How does a small protein hold on to a surface that is greasy in one spot, charged in the next and mostly bare backbone in between? That is the problem posed by this site on halocyanin from Roseobacteraceae, a member of a family of blue copper proteins that carry electrons. The loop residues L65 and L66 offer hydrophobic side chains. Nearby, N41 is polar and D42 carries a negative charge. G63, S64, A98 and G99 have little or no side chain to grip, so fit and backbone hydrogen bonds matter there.

Target: MRPMTGALLAAITLLGACGLTGPANTAAPRAADDAIVEMTNDLQFAPAVLTISAGSTVAFSNGSLLDHTVHGNPVAAAHPQDVALPEGAAPFQARVPAGQIYRHAFNTPGTYRYYCDPHHGLGMKGTIIVTAR

The binder is a nanobody, which reaches its target mainly through three loops, CDR1, CDR2 and CDR3.

Starting nanobody: QVQLQESGGGLVQAGGSLRLSCAASGTIIRVNTMGWYRQAPGKERELVAGIDTSGRATYADSVKSRFTISRDNAKNTVYLQMNSLKPEDTAVYYCAAVPTLRGIRLYWGQGTQVTVSS

In silico complex, binder last:
Amino acid sequence: MRPMTGALLAAITLLGACGLTGPANTAAPRAADDAIVEMTNDLQFAPAVLTISAGSTVAFSNGSLLDHTVHGNPVAAAHPQDVALPEGAAPFQARVPAGQIYRHAFNTPGTYRYYCDPHHGLGMKGTIIVTAR
Amino acid sequence: QVQLQESGGGLVQAGGSLRLSCAASGTIIRVNTMGWYRQAPGKERELVAGIDTSGRATYADSVKSRFTISRDNAKNTVYLQMNSLKPEDTAVYYCAAVPTLRGIRLYWGQGTQVTVSS
């Protein structure tokens, strides 16, 4: 018997993040984390490609001593070719200081591409594939 | 709570060397990245070097090739070998550790003074 793929819950403050996960997330109480993306000391999102079902919450956990960002906002991107959102998906963007977590719910099916602002030139990019329920 | 115990700071002439050590102890011993920040008077604290459990290290550009970070995972201890020290390396050096993936509050040492005389 395999345990369900419910993400481990991390009770982590998003210090310095504007509105914690962005002001658009005023809905019902936060669900438990369904997946984790580690932001690493060697400048990676791990896993670099993550597949989840629609409605999943991803915890971007900074396990490094470096500040990282998660930039999935095409309008504000300095490198727009490395950002992609499905039609109708909410943009997401956060600073994640060393040791902190940023959580974002991915509700719209499709492929999301994002990057870390200060480490973009060093290849710090990620992809989340969201499948329909 | 994890405690970080630093040692190895002091006064040294420019061009000299120092070796800092930091041991993590406590009831919860699993830490991820360990490393060193420094803060000089009037400046913001900056990352000097960090090393993860796999031995992958990063360095500030200003210390590359002169400083070497290493780690003994069995002892939860990180070391910073500082060679070719310059007056601009003068700072309080703080050990820092990141808890395992699900614990994200950083652990901090008390700081150790490094003074490099010109």

In its modelled complex, binder T33 and V98 sit against L65, R56 pairs with D42, R102 pairs with target D33, and L106 rests on A98. Every structure and every outcome here is computed by a model, not measured at the bench. This starting design is the first baseline; a candidate replaces it only if it is predicted to bind better.

### Candidate 1: positions 56, 98 and 102

What happens if three contact residues change together: R to H at position 56 in CDR2, with V to H at position 98 and R to M at position 102 in CDR3? The candidate is expected to be a much weaker binder, and the baseline stays. Before the change, R56 forms a salt bridge with D42, R102 forms one with D33, and V98 nestles against G63, S64 and L65. The model offers no trustworthy placement for the new side chains, so their contacts are unknown. A likely reason is charge: methionine has none and histidine is mostly neutral, while both arginines face acidic residues. The three effects cannot be separated.

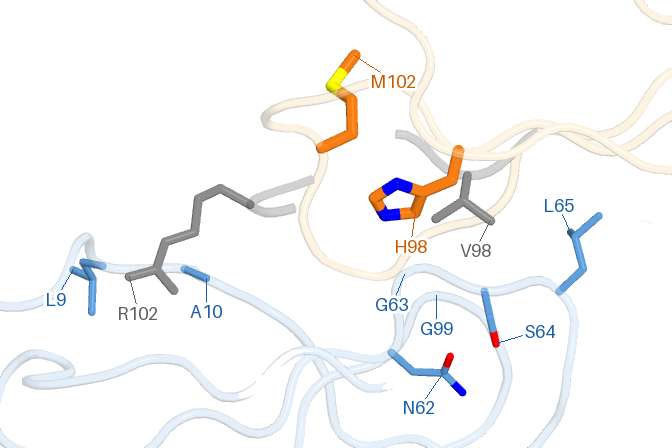
V98H and R102M near target residues L9, A10, N62, G63, S64, L65 and G99, with the old side chains gray, the new ones orange and the target blue. Dashes in these pictures mark polar contacts in a single prediction; only those that persist from model to model count as bonds in the text.

### Candidate 2: positions 33, 102 and 106

Can the baseline take T to E at position 33 in CDR1, plus R to Q at position 102 and L to F at position 106 in CDR3? Predicted affinity falls by a large margin, so nothing is carried forward. T33 normally touches N41, S64 and L65, and its side chain hydrogen-bonds to the backbone of G63. R102 holds D33, and L106 covers A98. None of the replacements gets a reliable modelled position. One mutation adds a negative charge and another removes a positive one, which probably suits a site containing D33 and D42 poorly. The share due to phenylalanine stays unknown.

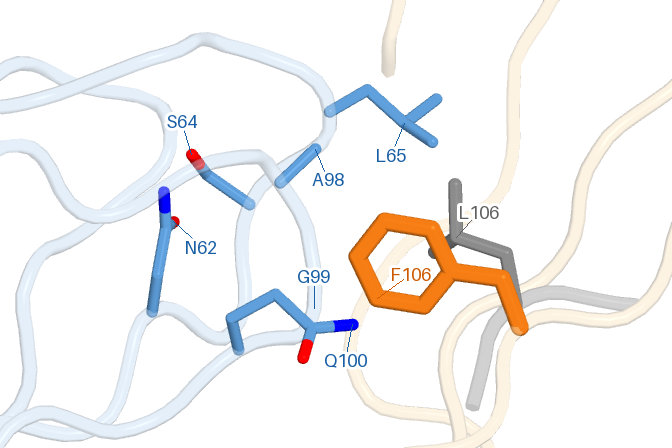
L106F beside target residues N62, S64, L65, A98, G99 and Q100.

### Candidate 3: position 96

How much can one methyl group matter? Try A to G at position 96, at the start of CDR3. On its own, this mutation leaves the candidate far behind in the prediction, and the baseline is unchanged. A96 makes only marginal contact with L65, and the glycine version has no dependable pose to compare. Losing a small nonpolar group beside a leucine may contribute, but so large a drop is more than that slight contact explains.

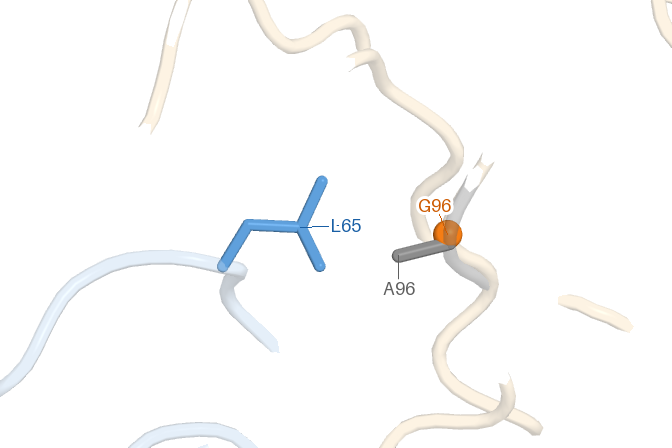
A96G beside target residue L65.

### Candidate 4: position 104

Would a polar side chain serve at position 104 in CDR3, with I to Q as the only mutation? It is expected to be a weaker binder, and the baseline remains in place. I104 lies at the edge of the contact, just reaching G99 and Q100 on a target strand. Where the glutamine settles is uncertain. The plain inference is polarity: glutamine gives up the hydrophobic character that isoleucine brings to this edge.

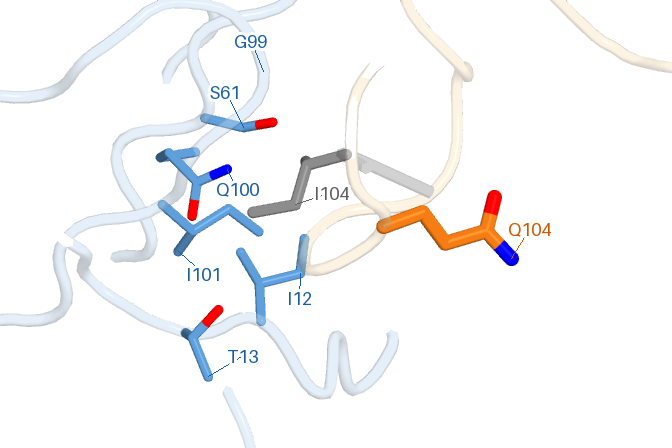
I104Q near target residues I12, T13, S61, G99, Q100 and I101.

### Candidate 5: positions 35, 51 and 98

Is there spare room to fill? This candidate combines G to L at position 35 in CDR1, I to N at position 51 in CDR2 and V to W at position 98 in CDR3. It comes out far behind in the prediction, and the baseline holds. G35 and I51 only graze L65 and N41, while V98 makes fuller contact with G63, S64 and L65. No new contacts can be read with confidence. Leucine and tryptophan are much larger than the residues they replace, so crowding is a reasonable suspicion, though the trio does not show which mutation costs most.

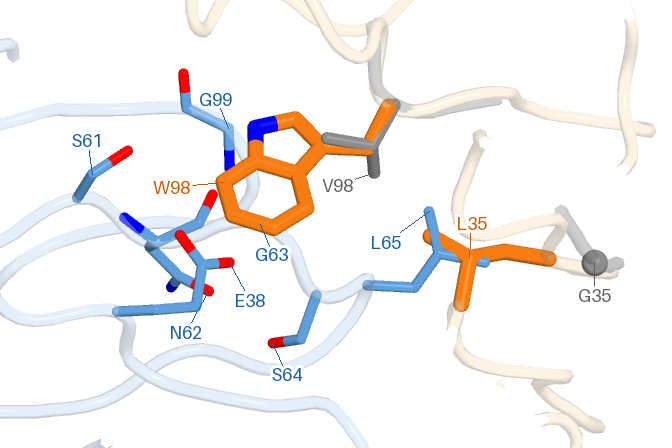
V98W and G35L near target residues E38, S61, N62, G63, S64, L65 and G99.

### Candidate 6: position 56

If D42 wants a positive charge, will any positive charge do? Here R to K at position 56 in CDR2 is tested alone. The candidate is predicted to bind less well than the baseline, which therefore keeps its arginine. R56 both rests against D42 and forms a salt bridge with it; lysine's own placement is not resolved. Since lysine is also positively charged, charge alone cannot account for the loss. Arginine's larger, flatter head group may simply suit D42 better.

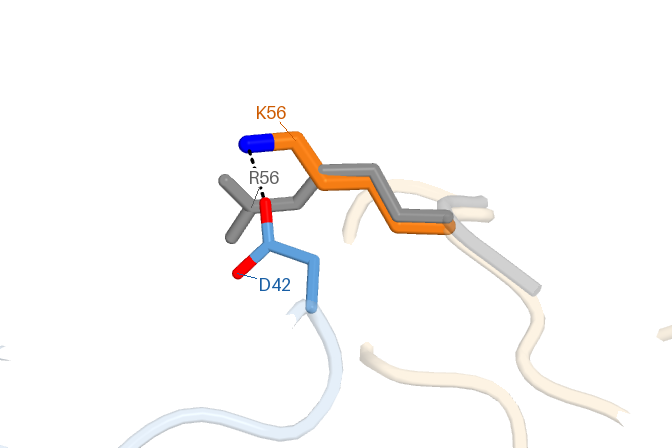
R56K facing target residue D42.

### Candidate 7: positions 33, 101 and 104

What if T33 loses its polarity but keeps its approximate size? The candidate carries T to V at position 33 in CDR1, with L to P at position 101 and I to L at position 104 in CDR3. Predicted affinity falls sharply, and the baseline survives intact. T33's side chain hydrogen-bonds to the backbone of G63, something valine's side chain cannot do, and this may be part of the cost. L101 has no steady target contact to lose, and I104 has only a marginal one. With the new pose unclear, I104L cannot be judged from this combination.

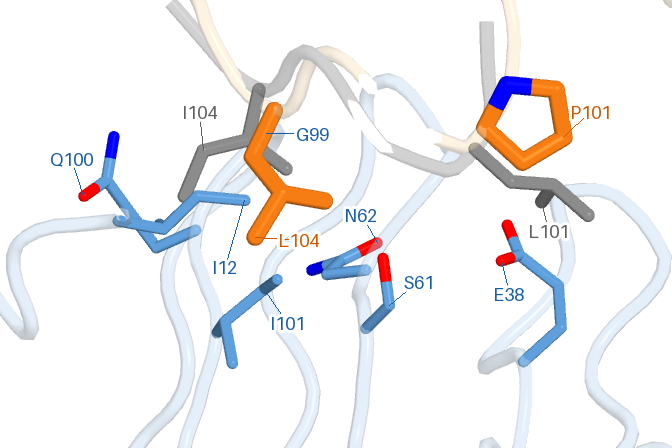
I104L and L101P near target residues I12, E38, S61, N62, G99, Q100 and I101.

### Candidate 8: position 34

Does a residue at the fringe of the interface matter? M to A at position 34 in CDR1 puts that to the test by itself. The outcome is a weaker predicted binder, so methionine stays. M34 makes only slight contact with L65, and the alanine variant has no firm pose. Alanine is much smaller and offers less nonpolar surface, which may explain the decline.

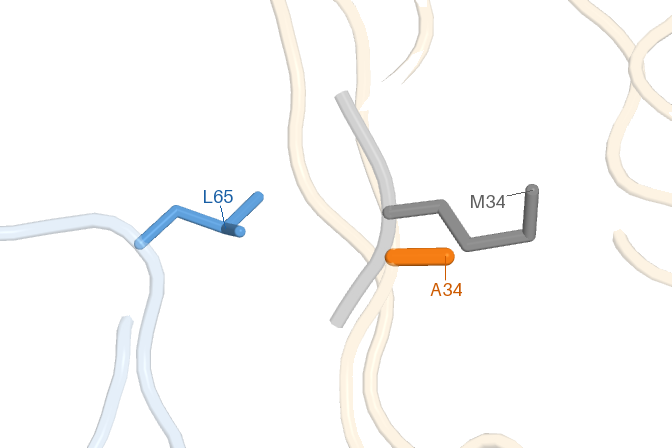
M34A beside target residue L65.

### Candidate 9: positions 51, 52 and 98

D52 sits near the target's D42, and like charges repel. Does removing that charge help, when D to N at position 52 arrives with I to V at position 51, both in CDR2, and V to T at position 98 in CDR3? Taken together, the mutations put the candidate behind in the prediction, and the baseline is retained. I51 merely brushes N41, but V98 touches G63, S64 and L65. Threonine is about valine's size yet more polar, so it may suit the spot near L65 less well. The variant's contacts are unresolved, and any benefit from D52N could be hidden by its partners.

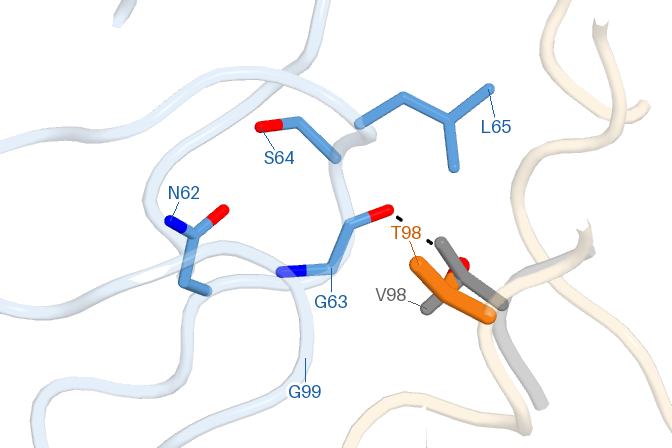
V98T near target residues N62, G63, S64, L65 and G99.

### Candidate 10: position 101

Can a CDR3 residue with no steady target contact be trimmed away, as in L to G at position 101? The model expects a weaker binder, and the baseline keeps L101. There is no established contact to lose and no confident new one to examine, so the contacts do not explain this result. It is a useful caution: silence at the interface does not make a position free to change.

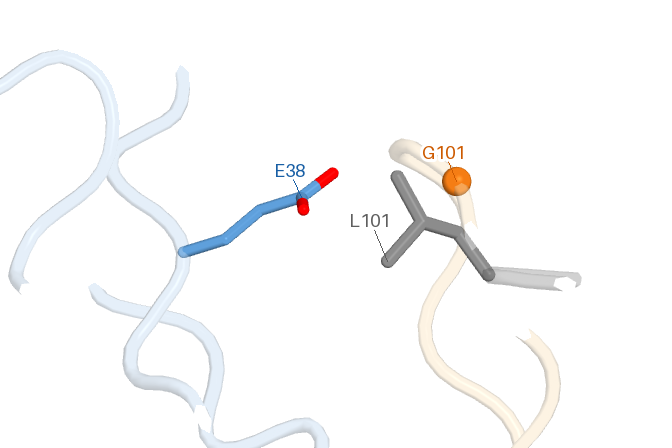
L101G near target residue E38.

### Candidate 11: positions 50, 99 and 104

What do three nonpolar substitutions do together: G to A at position 50 in CDR2, with P to I at position 99 and I to L at position 104 in CDR3? Predicted affinity rises by a large margin, and all three mutations enter the new baseline. The pose shifts. G50 had a backbone hydrogen bond to N41; A50 now touches N41 and L65. L104 gains contact with G99 and a backbone-to-backbone hydrogen bond with T26, while I99, like P99, has no steady contact.

Elsewhere, T33 now hydrogen-bonds to N41, T58 meets D42 and A96 rests on L65. In exchange, N32 loses its hydrogen bond to the backbone of G63, Y37 loses its packing against L65, and D52 moves out of its like-charge closeness to D42. Added nonpolar contact is a plausible contributor, but the trio gives no single mutation the credit.

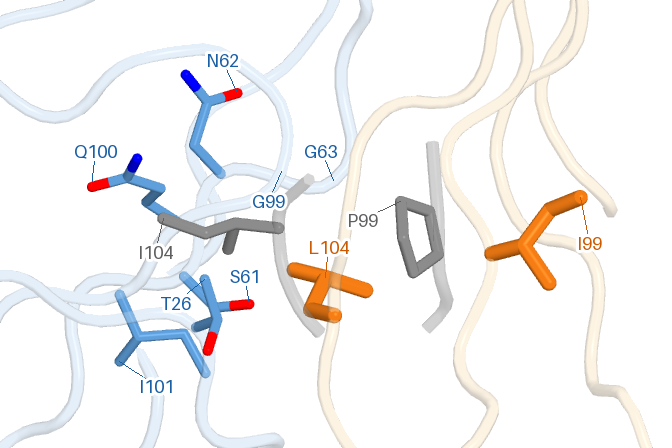
I104L and P99I near target residues T26, S61, N62, G63, G99, Q100 and I101, with the old binder laid onto the new pose.

### Candidate 12: positions 59, 104 and 106

With leucine now at position 104, is there room for something larger? L to W there is joined by L to I at position 106, also in CDR3, and Y to E at position 59 in CDR2. This is expected to be a much weaker binder, so the new baseline stands. L104 touches G99 and shares its backbone hydrogen bond with T26, L106 covers A98, and Y59 has no steady contact. The replacements cannot be placed reliably. Tryptophan's bulk may be hard to fit against G99, but the other two mutations could also contribute.

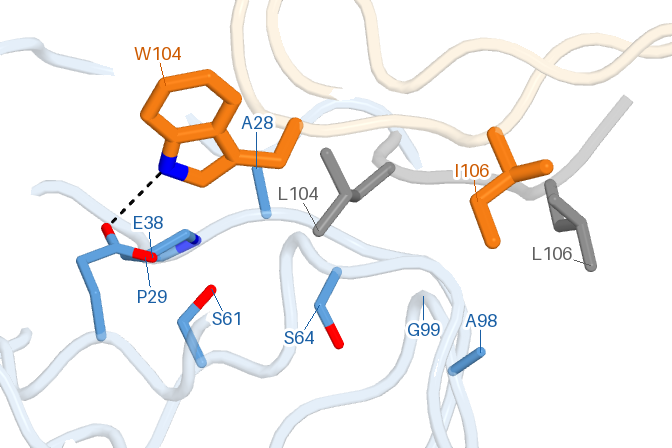
L104W and L106I near target residues A28, P29, E38, S61, S64, A98 and G99.

### Candidate 13: positions 35, 58 and 105

Do more visible contacts always mean a better binder? Consider G to E at position 35 in CDR1, T to I at position 58 in CDR2 and R to Y at position 105 in CDR3. The candidate falls far behind in the prediction, leaving the baseline as it was. Yet here the new contacts can be seen: E35 hydrogen-bonds to target H119, and I58 reaches N41, L65 and L66. T58 had touched N41 and D42, so the contact with D42 is gone. R105's slight touch on G99 also disappears with tyrosine. The whole pose is different, and swapping a polar side chain for a nonpolar one beside D42 may be part of the cost.

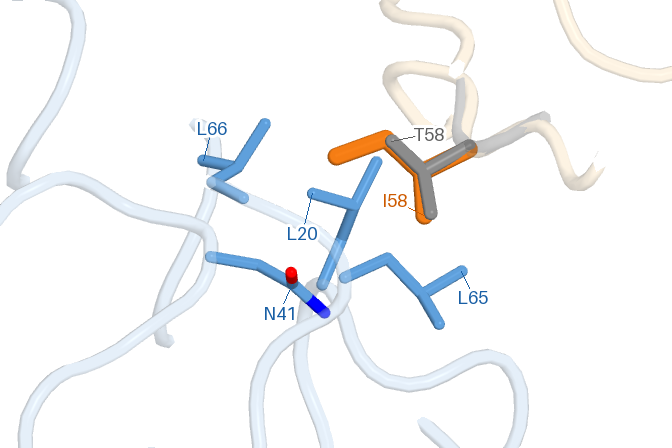
T58I near target residues L20, N41, L65 and L66, with the old binder laid onto the new pose.

### Candidate 14: position 53

Can a tiny change away from the target register at all? T to S at position 53 in CDR2 is the only mutation. It does: the candidate comes out ahead in the prediction, and S53 joins the baseline. Neither threonine nor serine has a steady target contact, so the interface offers no explanation. Serine is slightly smaller, but how that would help is not visible.

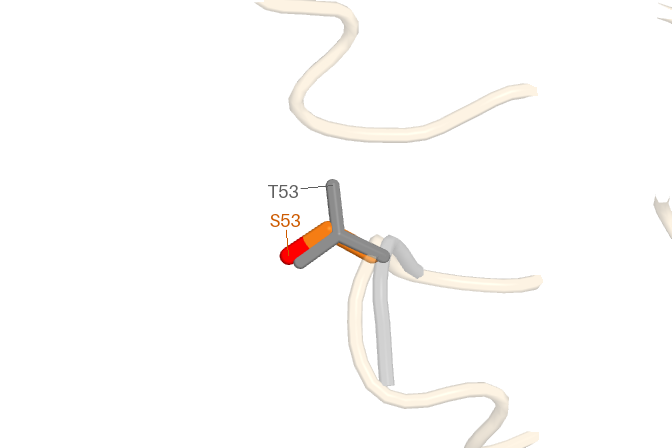
T53S, with no target residue close enough to be drawn.

### Candidate 15: positions 32, 50 and 105

Would more polarity help near N41? A to S at position 50 in CDR2 comes with N to D at position 32 in CDR1 and R to S at position 105 in CDR3. Predicted affinity falls steeply, and the baseline is kept. A50 rests on N41, while N32 and R105 just reach G63 and G99. The new arrangement is not modelled with confidence. One mutation adds a negative charge and another removes a positive one, an unpromising trade near D42. What A50S does alone remains open.

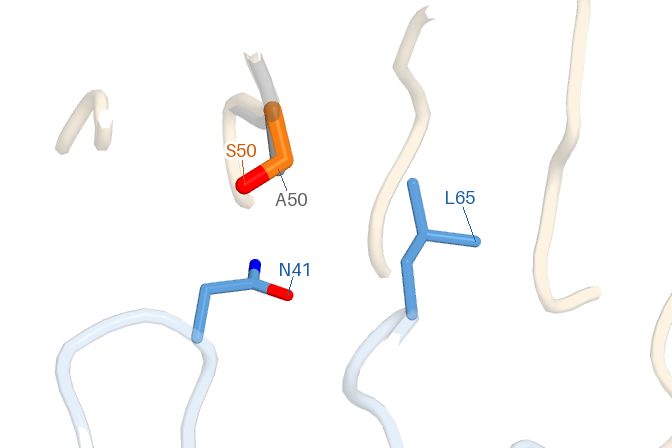
A50S near target residues N41 and L65.

### Candidate 16: positions 97, 102 and 106

How adaptable is CDR3 in the shifted pose? This candidate makes A to P at position 97, R to M at position 102 and L to Y at position 106. It is predicted to bind much more weakly, and the baseline is not replaced. A97 has a slight contact with L65, L106 rests on A98, and R102 no longer has a steady partner. The variant's own contacts are unclear. Tyrosine is larger and more polar than leucine, which may suit A98 poorly, but proline or methionine could be equally to blame.

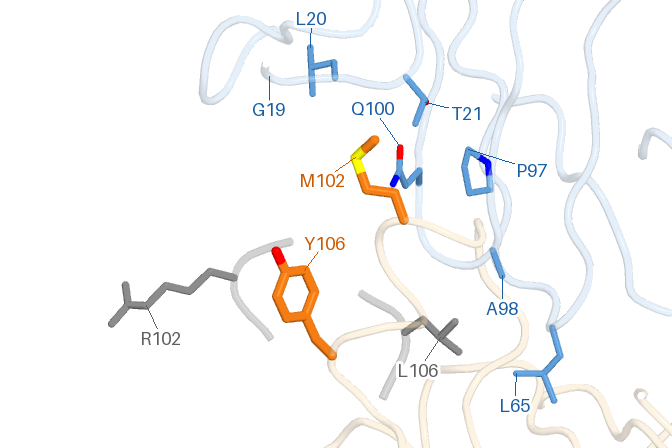
L106Y and R102M near target residues G19, L20, T21, L65, P97, A98 and Q100.

The overall best is therefore the baseline carrying G50A, T53S, P99I and I104L. It is predicted to be a much stronger binder than the starting design, with moderate confidence in its modelled interface.

Final nanobody: QVQLQESGGGLVQAGGSLRLSCAASGTIIRVNTMGWYRQAPGKERELVAAIDSSGRATYADSVKSRFTISRDNAKNTVYLQMNSLKPEDTAVYYCAAVITLRGLRLYWGQGTQVTVSS

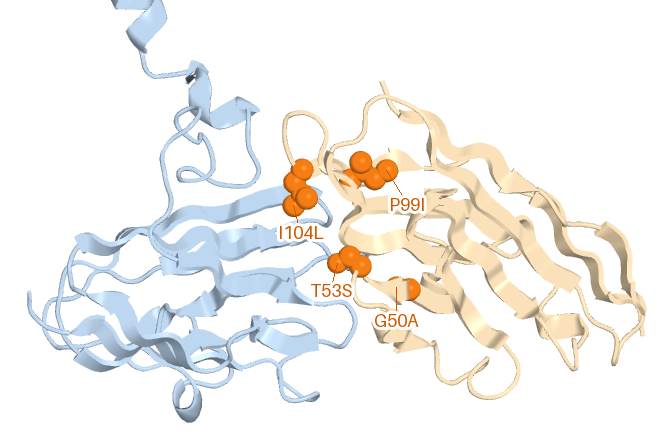
The whole final complex, with the target pale blue, the binder pale orange and the side chains that differ from the start shown as orange spheres.

So what does this target want from a binder? Opposite D42, the predictions favor arginine at position 56: lysine alone is weaker, so a positive charge is not enough. Around N41, they favor a small polar residue, threonine, at positions 33 and 58, although every alternative there was tried in combination.

Around L65, they favor compact nonpolar side chains. Alanine at position 96 has the clearest support, since glycine alone costs a great deal. Valine at 98 is kept over histidine, tryptophan and threonine, but never in an isolated test. L47 in the framework also covers L65 and L66, and was never varied.

Along A98, G99 and I101, leucines at positions 106 and 104 carry the contact. At 104, glutamine alone weakens the prediction of the original design; leucine appears in both a losing and a winning combination, so its value may depend on its partners. Alanine at 50 belongs to that same winning group and shares its uncertainty.

The predictions advise against adding negative charge or bulk without a clear place for it, though those warnings come from combined mutations. They also advise against ignoring quiet positions: M34 and L101 matter despite little or no contact, and S53 helps without touching the target.